# Reshaping a nanobody surface against a LITAF domain

The target is a LITAF domain-containing protein from Saprolegniaceae, possibly one domain of a longer chain.

Target sequence: MYRNWTVFCNGCKTKLVDYGKRGSGTSSLVKLLPERILKSYFPPSAPMGTCPHCANVFARPMLYKGQPAWKLMTQKIFVKK

Starting nanobody (VHH), numbered sequentially along the chain shown: QVQLQESGGGLVQPGGSLRLSCAASGLTSSINVMGWFRQAPGKEREFVAMIVRVVGFTDYADSVKGRFTISRDNGKNTVYLQMDSLKPEDTAVYYCAARGPGGEYRRSEEEYDSWGQGTQVTVSS

Predicted complex (target, then binder):
């Protein structure tokens, strides 16, 4: 089952997304898979990867198993369980 | 628990257009991904397109990229497949599919747990 983690911008402390994190392992949150985003706090049309409030860049495009995803810059965000 | 109902299929000439719709009902709060698959006679069902409800992220099979567009309505319980520049090889039964946020491969039909009955699209002169 997935745990719901809320991801926040570390710069301005606004909520970015609610994310379904797999509970196995000890890894920190290092990537966002689009299908695991449970709620978005972004305005419509705002691109993922840049905080829509303060413009802090917190993620970049990546491939995960050949599939598009976002690589988090973990120092740019914090999470609450 | 989730019911999916497709519409919009039909017969069209090469180069023509169709718009497919899929409406979800029932336990729709469990859905985070909706998509389209298709199956031509004698072939395996193949991925066409998907959209993530919450963020509007889309992915397309290479064979339809640039010609097909998946979209969703504001309520996020209906998805559309706009099919332009249709070719005879697009002839198939088109199935709407849905799933939650789980899974590992977004293009794999095994990851989708709800399916519509299918709608026939025929592209022929």
């Amino acid at each position: 089952m997935y745990r719901n983690w809320t991801v926040f911008c570390n710069g301005c402390k606004t909520k970015l997304v609610d994310y379904g994190k797999r509970g196995s392992g000890t890894s920190s949150l290092v990537k966002l898979l689009p299908e695991r985003i449970l709620k978005s706090y972004f305005p419509p049309s705002a691109p993922m990867g840049t905080c829509p409030h303060c413009a802090n860049v917190f993620a970049r495009p990546m491939l995960y198993k050949g599939q598009p995803a976002w690589k988090l810059m973990t120092q740019k965000i914090f999470v609450k369980k | 628990q989730v019911q999916l109902q497709e519409s919009g299929g039909g017969l069209v000439q090469p180069g023509g257009s169709l718009r497919l719709s899929c409406a979800a009902s029932g336990l729709t709060s469990s859905i985070n991904v909706m998509g389209w698959f298709r199956q031509a006679p004698g072939k395996e069902r193949e991925f066409v397109a998907m959209i993530v409800r919450v963020v509007g992220f889309t992915d397309y099979a290479d064979s339809v990229k640039g010609r097909f567009t998946i979209s969703r309505d504001n309520g996020k319980n209906t998805v559309y497949l706009q099919m332009d520049s249709l070719k005879p090889e697009d002839t198939a039964v088109y199935y709407c599919a849905a799933r939650g946020p789980g899974g590992e491969y977004r293009r794999s039909e095994e990851e989708y747990d709800s399916w519509g009955q299918g709608t026939q699209v025929t592209v022929s002169s």

Everything below is computed, not measured: a structure prediction model supplies the poses, and its score for the interface, rather than a laboratory assay, settles every outcome.

## Round 1: F57Y + E104A

The swaps F57Y and E104A, made together on the starting nanobody, give a lower predicted affinity. In this first lead, F57 in CDR2 rests against the target's P34, P68 and W70, a greasy patch. E104 in CDR3 forms a salt bridge with the target's K65, and its backbone hydrogen-bonds to Q67. The model finds no trustworthy pose for the variant, so its new contacts are unknown. Alanine has no charge to offer K65, which may contribute, but the pair cannot be separated. The starting design remains the current lead.

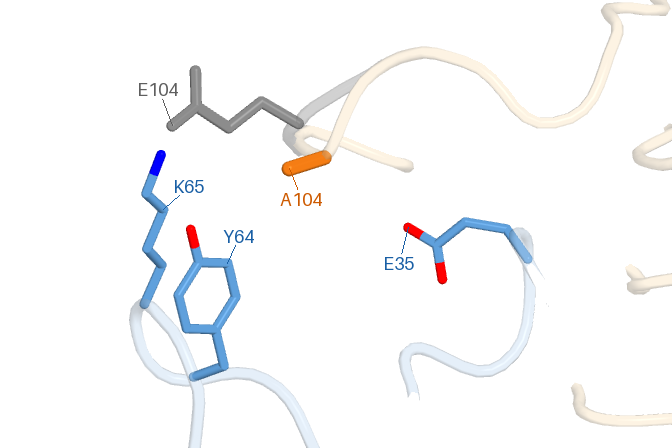
Close-up of E104A with the target's E35, Y64 and K65; the old side chain is gray, the new one orange and the target's residues blue. Each close-up shows one of several predicted models, with close polar atoms joined by dashes; the text goes by what most predictions agree on, which may be fewer bonds.

## Round 2: N32Y + E104M

With N32Y and E104M in place, the design ranks far lower than the current lead. N32 sits in CDR1, where its side chain hydrogen-bonds to the backbone of the target's E35 and I37. E104 is again the partner of K65. The variant's pose is too uncertain to read. Methionine is uncharged, so the salt bridge to K65 cannot form; tyrosine is much larger than asparagine and may not fit the same spot. Which swap does more harm is unresolved, and neither is kept.

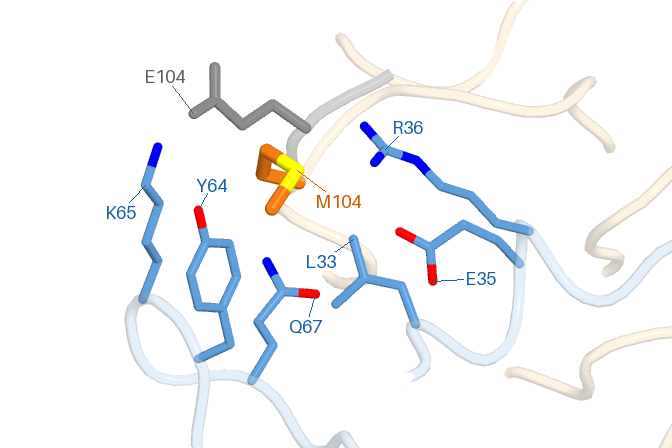
Close-up of E104M with the target's L33, E35, R36, Y64, K65 and Q67.

## Round 3: N32V + V52W

N32V joined with V52W is predicted to weaken binding by a large margin. Before the change, N32 holds the backbone of the target's E35 and I37 through side-chain hydrogen bonds, while V52, in CDR2, lies against P34 and E35. No reliable arrangement emerges afterwards. Valine cannot make asparagine's hydrogen bonds, and tryptophan is far bulkier than valine, so either swap could plausibly be at fault. The lead stands.

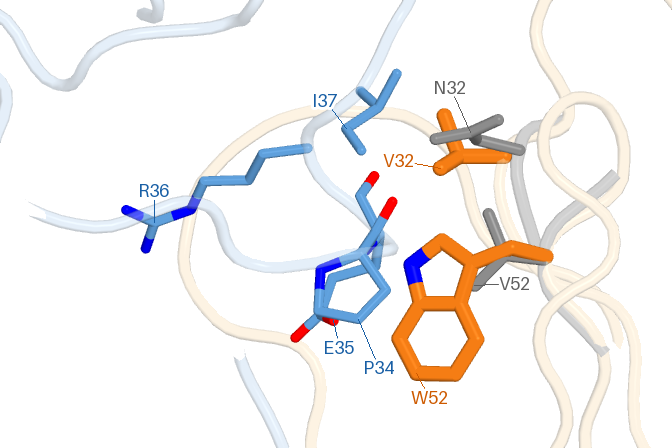
Close-up of N32V and V52W, laid onto the earlier design's pose, with the target's P34, E35, R36 and I37.

## Round 4: V52Y

V52Y, tried alone, underperforms the current lead in silico. The valine it replaces makes a compact contact with the target's P34 and E35. The model offers no dependable pose for tyrosine here, so the lost or altered contacts cannot be listed. A likely reason is size: an aromatic ring needs more room than valine's short branched side chain. V52 stays.

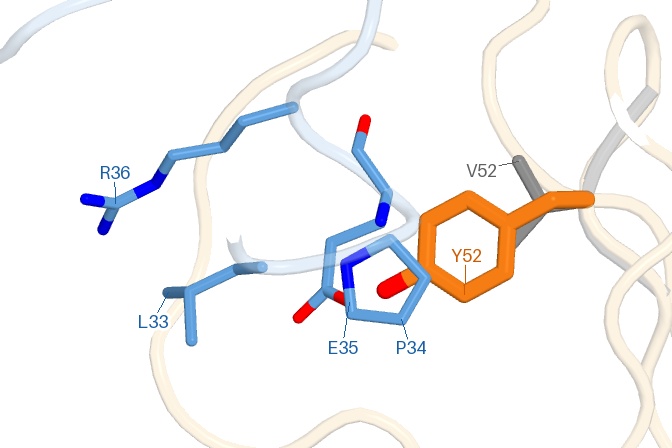
Close-up of V52Y, laid onto the earlier design's pose, with the target's L33, P34, E35 and R36.

## Round 5: R99Y

At the start of CDR3, R99Y lowers the predicted rank. R99 has only a marginal contact with the target's E35 in the current lead, so little direct packing is at stake. The variant yields no pose firm enough to interpret. Tyrosine does remove a positive charge close to an acidic target residue, which may matter, but the contacts themselves do not explain the result. Arginine is retained.

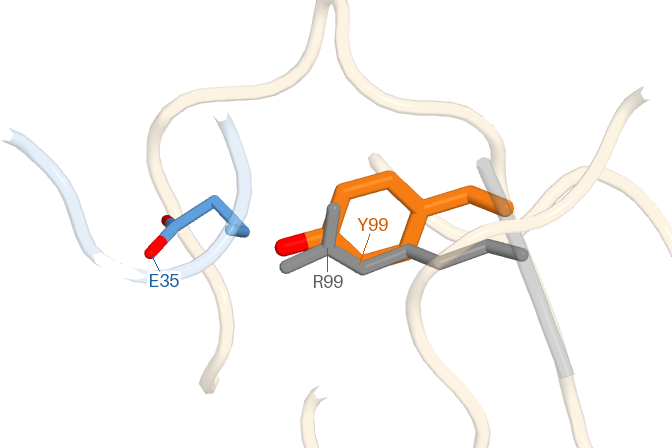
Close-up of R99Y with the target's E35.

## Round 6: G103I

The single swap G103I ranks far below the current lead. G103 lies in the middle of CDR3, and its backbone hydrogen-bonds to the target's R36. Once isoleucine replaces it, the model no longer commits to a binding pose. Glycine has no side chain, whereas isoleucine is branched and bulky; the added volume probably disturbs a tight stretch of the loop. Glycine therefore stays at 103.

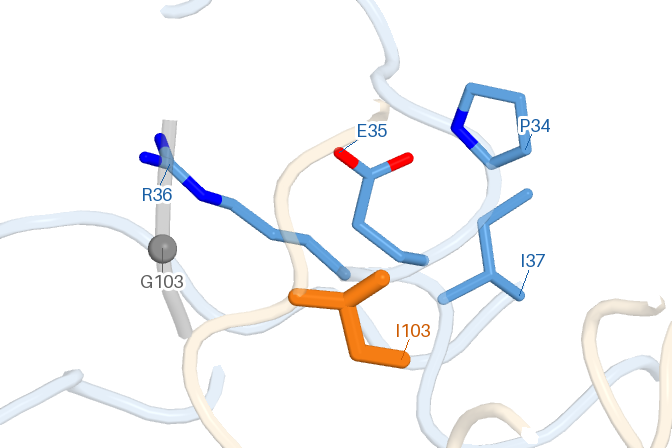
Close-up of G103I, laid onto the earlier design's pose, with the target's P34, E35, R36 and I37.

## Round 7: F57V + E104Y

F57V and E104Y together produce a large drop in predicted affinity. F57 covers the target's P34, P68 and W70, and E104 pairs with K65 while its backbone bonds to Q67. The variant has no pose worth interpreting. Valine offers less surface than phenylalanine to the greasy patch, and tyrosine lacks glutamate's negative charge, so both changes are plausible contributors. The round does not separate them, and the lead is unchanged.

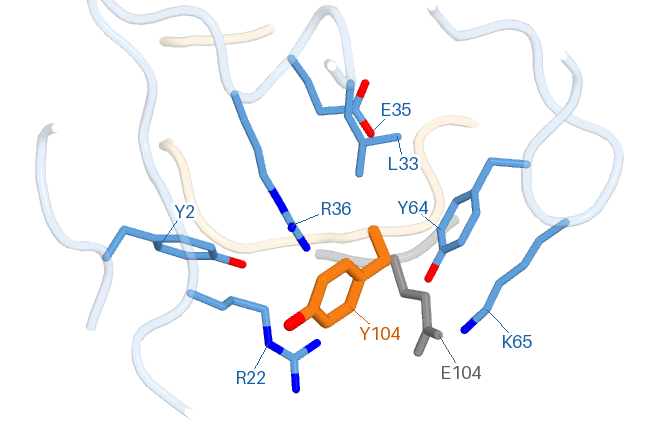
Close-up of E104Y, laid onto the earlier design's pose, with the target's Y2, R22, L33, E35, R36, Y64 and K65.

## Round 8: V52I

V52I is a modest chemical change, yet it ranks lower than the current lead. Valine at 52 touches the target's P34 and E35; isoleucine keeps the greasy, branched character and adds one carbon. The model gives no confident placement for the result. Since polarity barely changes, the extra length is the natural suspect, suggesting that space is tight here. V52 is kept.

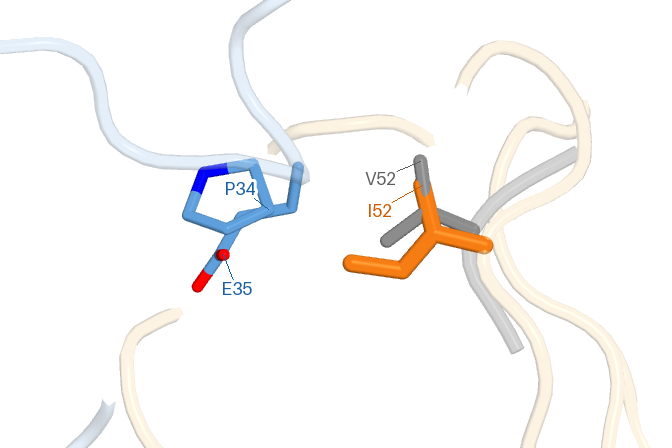
Close-up of V52I with the target's P34 and E35.

## Round 9: N32D + R106A

The pair N32D and R106A is predicted to weaken binding. R106, in CDR3, is one of the busiest residues in the lead: it packs on the target's P34, E35 and Q67, forms a salt bridge with E35, and hydrogen-bonds through its side chain to the backbone of P68 and through its own backbone to Q67. N32 bonds to the backbone of E35 and I37. The new pose is unclear. Alanine cannot supply arginine's charge or reach, while aspartate brings a negative charge near acidic E35. Their shares in the loss remain unknown, and both swaps are dropped.

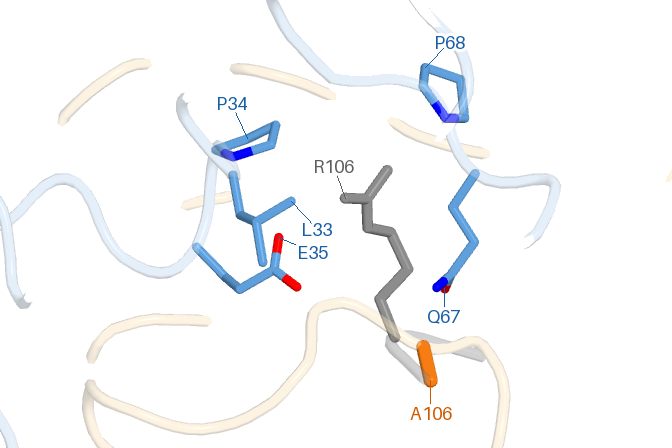
Close-up of R106A, laid onto the earlier design's pose, with the target's L33, P34, E35, Q67 and P68.

## Round 10: P101Y + E104H

P101Y and E104H, introduced together, rank below the current lead. P101 sits in CDR3 against the target's L38, and E104 makes the salt bridge with K65. The model cannot place the variant convincingly. Histidine is not a negatively charged replacement for glutamate, so the attraction to K65 is probably lost. Whether tyrosine at 101 also hurts cannot be told from this pair. Neither swap is carried forward.

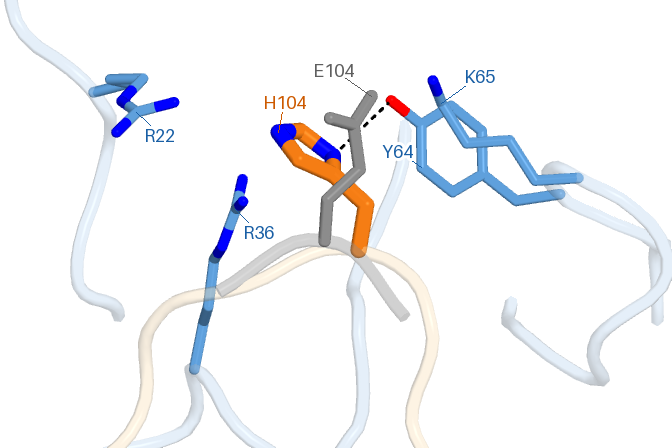
Close-up of E104H with the target's R22, R36, Y64 and K65.

## Round 11: V55L + F57W

V55L plus F57W gives a lower predicted rank. Both residues are in CDR2: V55 packs on the target's I37, and F57 on P34, P68 and W70. Each swap keeps a greasy side chain but changes its size or shape, and the variant's pose is not reliable. Fit, rather than polarity, may therefore be the difficulty, though the pair leaves open which residue causes it. V55 and F57 remain.

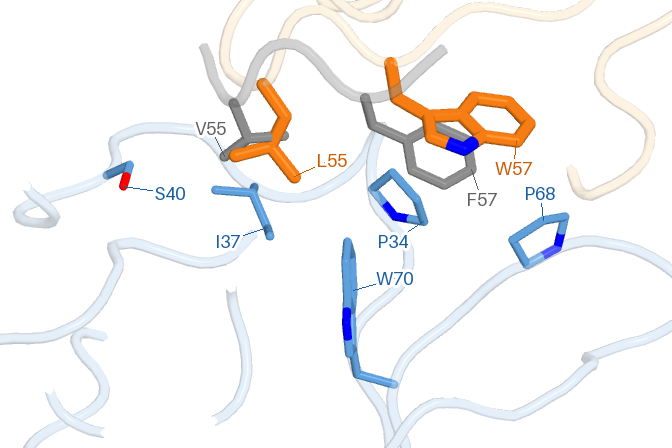
Close-up of V55L and F57W with the target's P34, I37, S40, P68 and W70.

## Round 12: P101I

P101I outperforms the current lead in silico and replaces it. Proline at 101 reaches only the target's L38; isoleucine packs on Y2, E35, R36 and L38. Elsewhere, R99 gains a salt bridge with E35, and E104 a hydrogen bond to Y64. The larger, greasy isoleucine side chain probably accounts for the wider contact. I101 is carried forward.

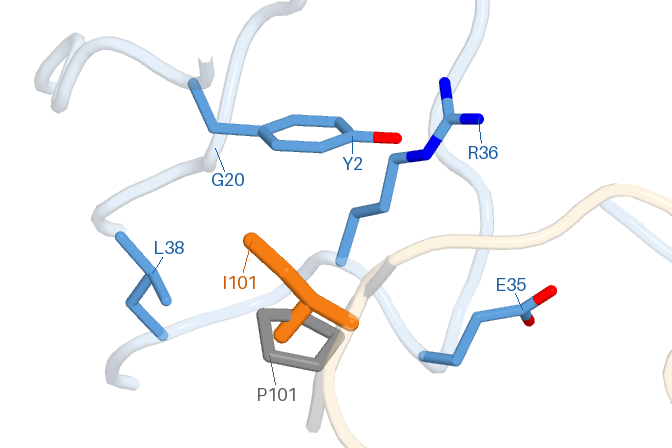
Close-up of P101I with the target's Y2, G20, E35, R36 and L38.

## Round 13: D59Y + R99K

Adding D59Y and R99K to the new lead brings a further rise in predicted affinity. D59, in CDR2, has no lasting contact with the target, whereas Y59 packs on P68. R99 gives up its salt bridge with E35, and K99 only grazes that residue. M50 and R106 now pack on E35, while R106 loses its packing on P34. Tyrosine's aromatic surface against proline is a plausible source of the gain, but the swaps are not tested apart. Both are kept.

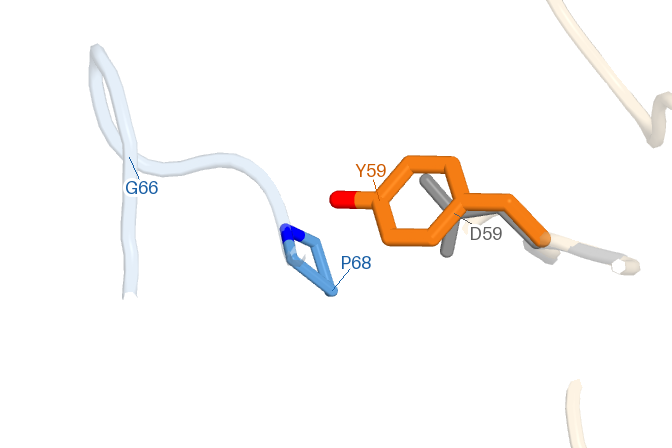
Close-up of D59Y with the target's G66 and P68.

## Round 14: V55I

V55I is predicted to strengthen binding and becomes part of the current lead. Valine at 55 touches only the target's I37; isoleucine there reaches P34, I37 and W70. E104 also begins to pack on Y64, and Y105 gains a hydrogen bond to K65. One extra carbon in a greasy pocket seems to fill space that valine leaves open.

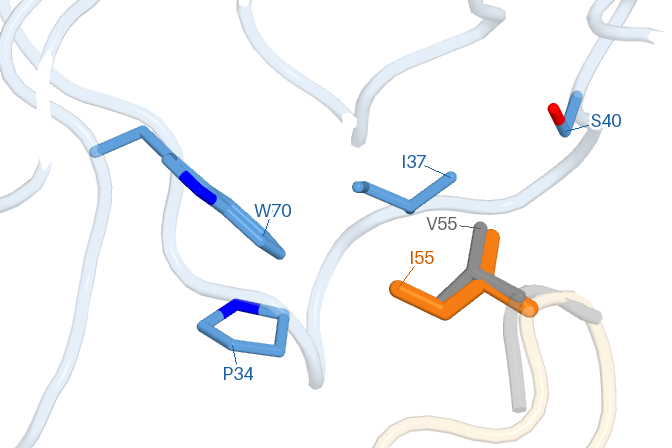
Close-up of V55I with the target's P34, I37, S40 and W70.

## Round 15: N32W + R106V

N32W and R106V together send the design far down the ranking. In the lead, N32 still bonds to the backbone of the target's E35 and I37. R106 packs on E35, Q67 and P68, keeps its salt bridge with E35, and bonds to the backbone of P68. The model returns no usable pose for the variant. Valine has no charge for E35, and tryptophan is much larger than asparagine, but the blame cannot be divided. The lead holds.

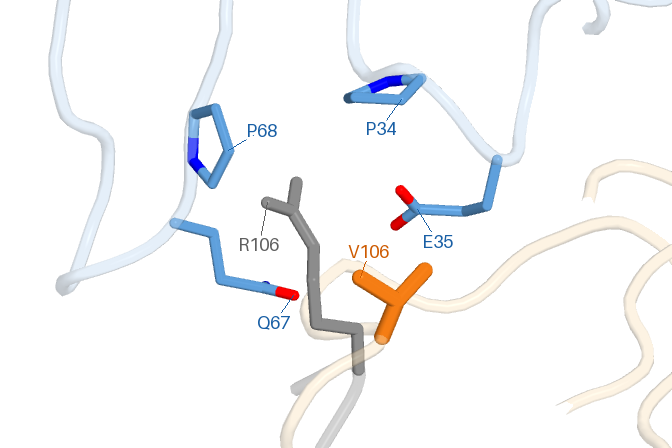
Close-up of R106V with the target's P34, E35, Q67 and P68.

## Round 16: I55W

I55W ranks far lower, although its pose can be read and shows more contacts at this position. W55 packs on the target's P34, I37, S40, M48 and W70, and its side chain hydrogen-bonds to the backbone of P34. R106 regains packing on P34, but M50 loses E35 and Y105 loses its hydrogen bond to K65. These modest losses do not fully explain so large a drop; the indole's bulk may impose a cost that the contacts do not show. I55 stays.

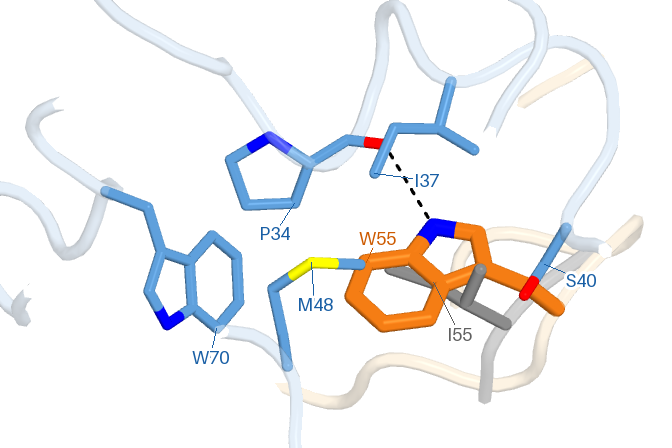
Close-up of I55W with the target's P34, I37, S40, M48 and W70.

## Round 17: G102Q + E104D

G102Q and E104D, combined, rank higher than the current lead and are both carried forward. G102 scarcely meets the target's Y2, while Q102 packs on it. E104 has a salt bridge with K65 and a hydrogen bond to Y64; D104 gives up that hydrogen bond but forms salt bridges with R22, R36 and K65. Its packing on Y64 and K65 and its backbone bond to Q67 persist. Aspartate keeps the negative charge that suits this basic cluster, though the gain belongs to the pair.

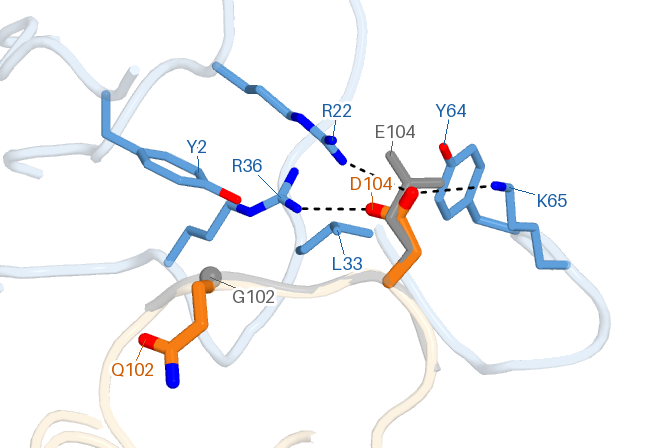
Close-up of G102Q and E104D with the target's Y2, R22, L33, R36, Y64 and K65.

## Round 18: R106Y

R106Y, a lone swap, has lower predicted affinity than the current lead. Y106 still packs on the target's E35 and Q67 and keeps the backbone hydrogen bond to Q67, but the salt bridge with E35 and the side-chain bond to the backbone of P68 disappear. Y105 gains packing on Q67, and R107 a hydrogen bond to the backbone of K65. Against that, M50 loses E35, I101 its backbone bond to R36, and D104 its salt bridge with R22. Tyrosine's lack of positive charge likely matters most. R106 remains.

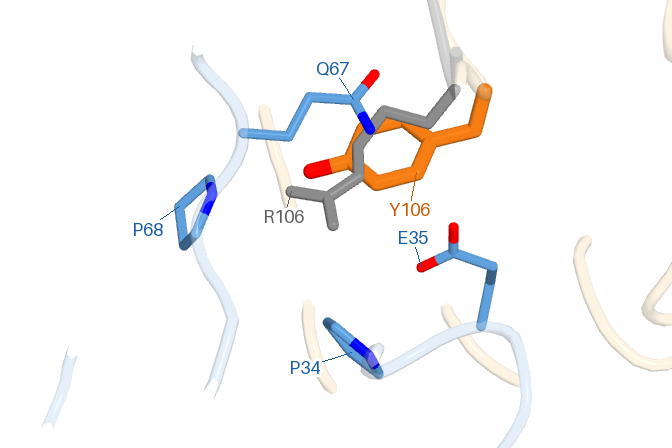
Close-up of R106Y with the target's P34, E35, Q67 and P68.

## The final design

The best design overall is the lead from round 17, carrying V55I, D59Y, R99K, P101I, G102Q and E104D. Its predicted affinity is far higher than the starting nanobody's, and its modelled interface is confident.

Final sequence: QVQLQESGGGLVQPGGSLRLSCAASGLTSSINVMGWFRQAPGKEREFVAMIVRVIGFTYYADSVKGRFTISRDNGKNTVYLQMDSLKPEDTAVYYCAAKGIQGDYRRSEEEYDSWGQGTQVTVSS

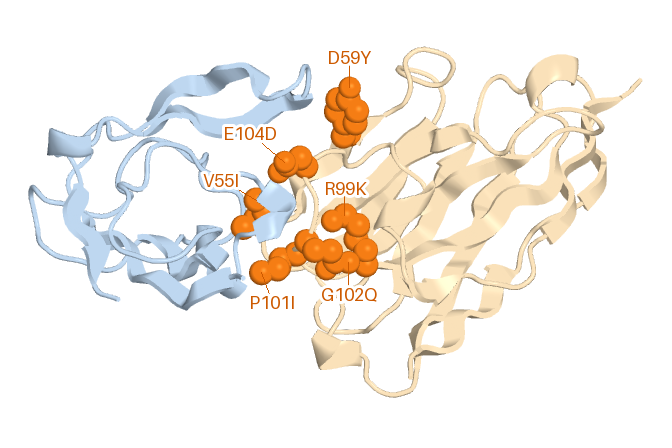
The whole final complex, with the target pale blue, the binder pale orange and the side chains that differ from the start shown as orange spheres.

## What this target wants from a binder

The predictions favor a greasy CDR2 surface fitted closely to the target's P34, I37, P68 and W70. At 55, isoleucine is preferred to valine, and tryptophan is strongly disfavored despite its many contacts. At 52, valine is best among the residues tried; even isoleucine ranks lower. F57 is the safe choice, though its replacements were only tested in pairs. Y59 adds contact with P68, in a gain shared with R99K.

In CDR3, the predictions favor isoleucine at 101, against Y2, R36 and L38, and glycine at 103, where isoleucine does great harm. Position 104 appears to need a negative charge facing K65, R22 and R36: every uncharged or histidine replacement falls in a losing pair, while aspartate belongs to a winning one. Position 106 calls for arginine, which joins E35 to the backbone of P68; tyrosine alone loses both links.

N32 is less certain. All its replacements lose, but always with a partner, and its hydrogen bonds are absent from the final interface. The general warning is clearer: avoid bulk where the fit is tight, avoid losing charges that face opposite charges, and do not take more contacts as proof of better predicted binding.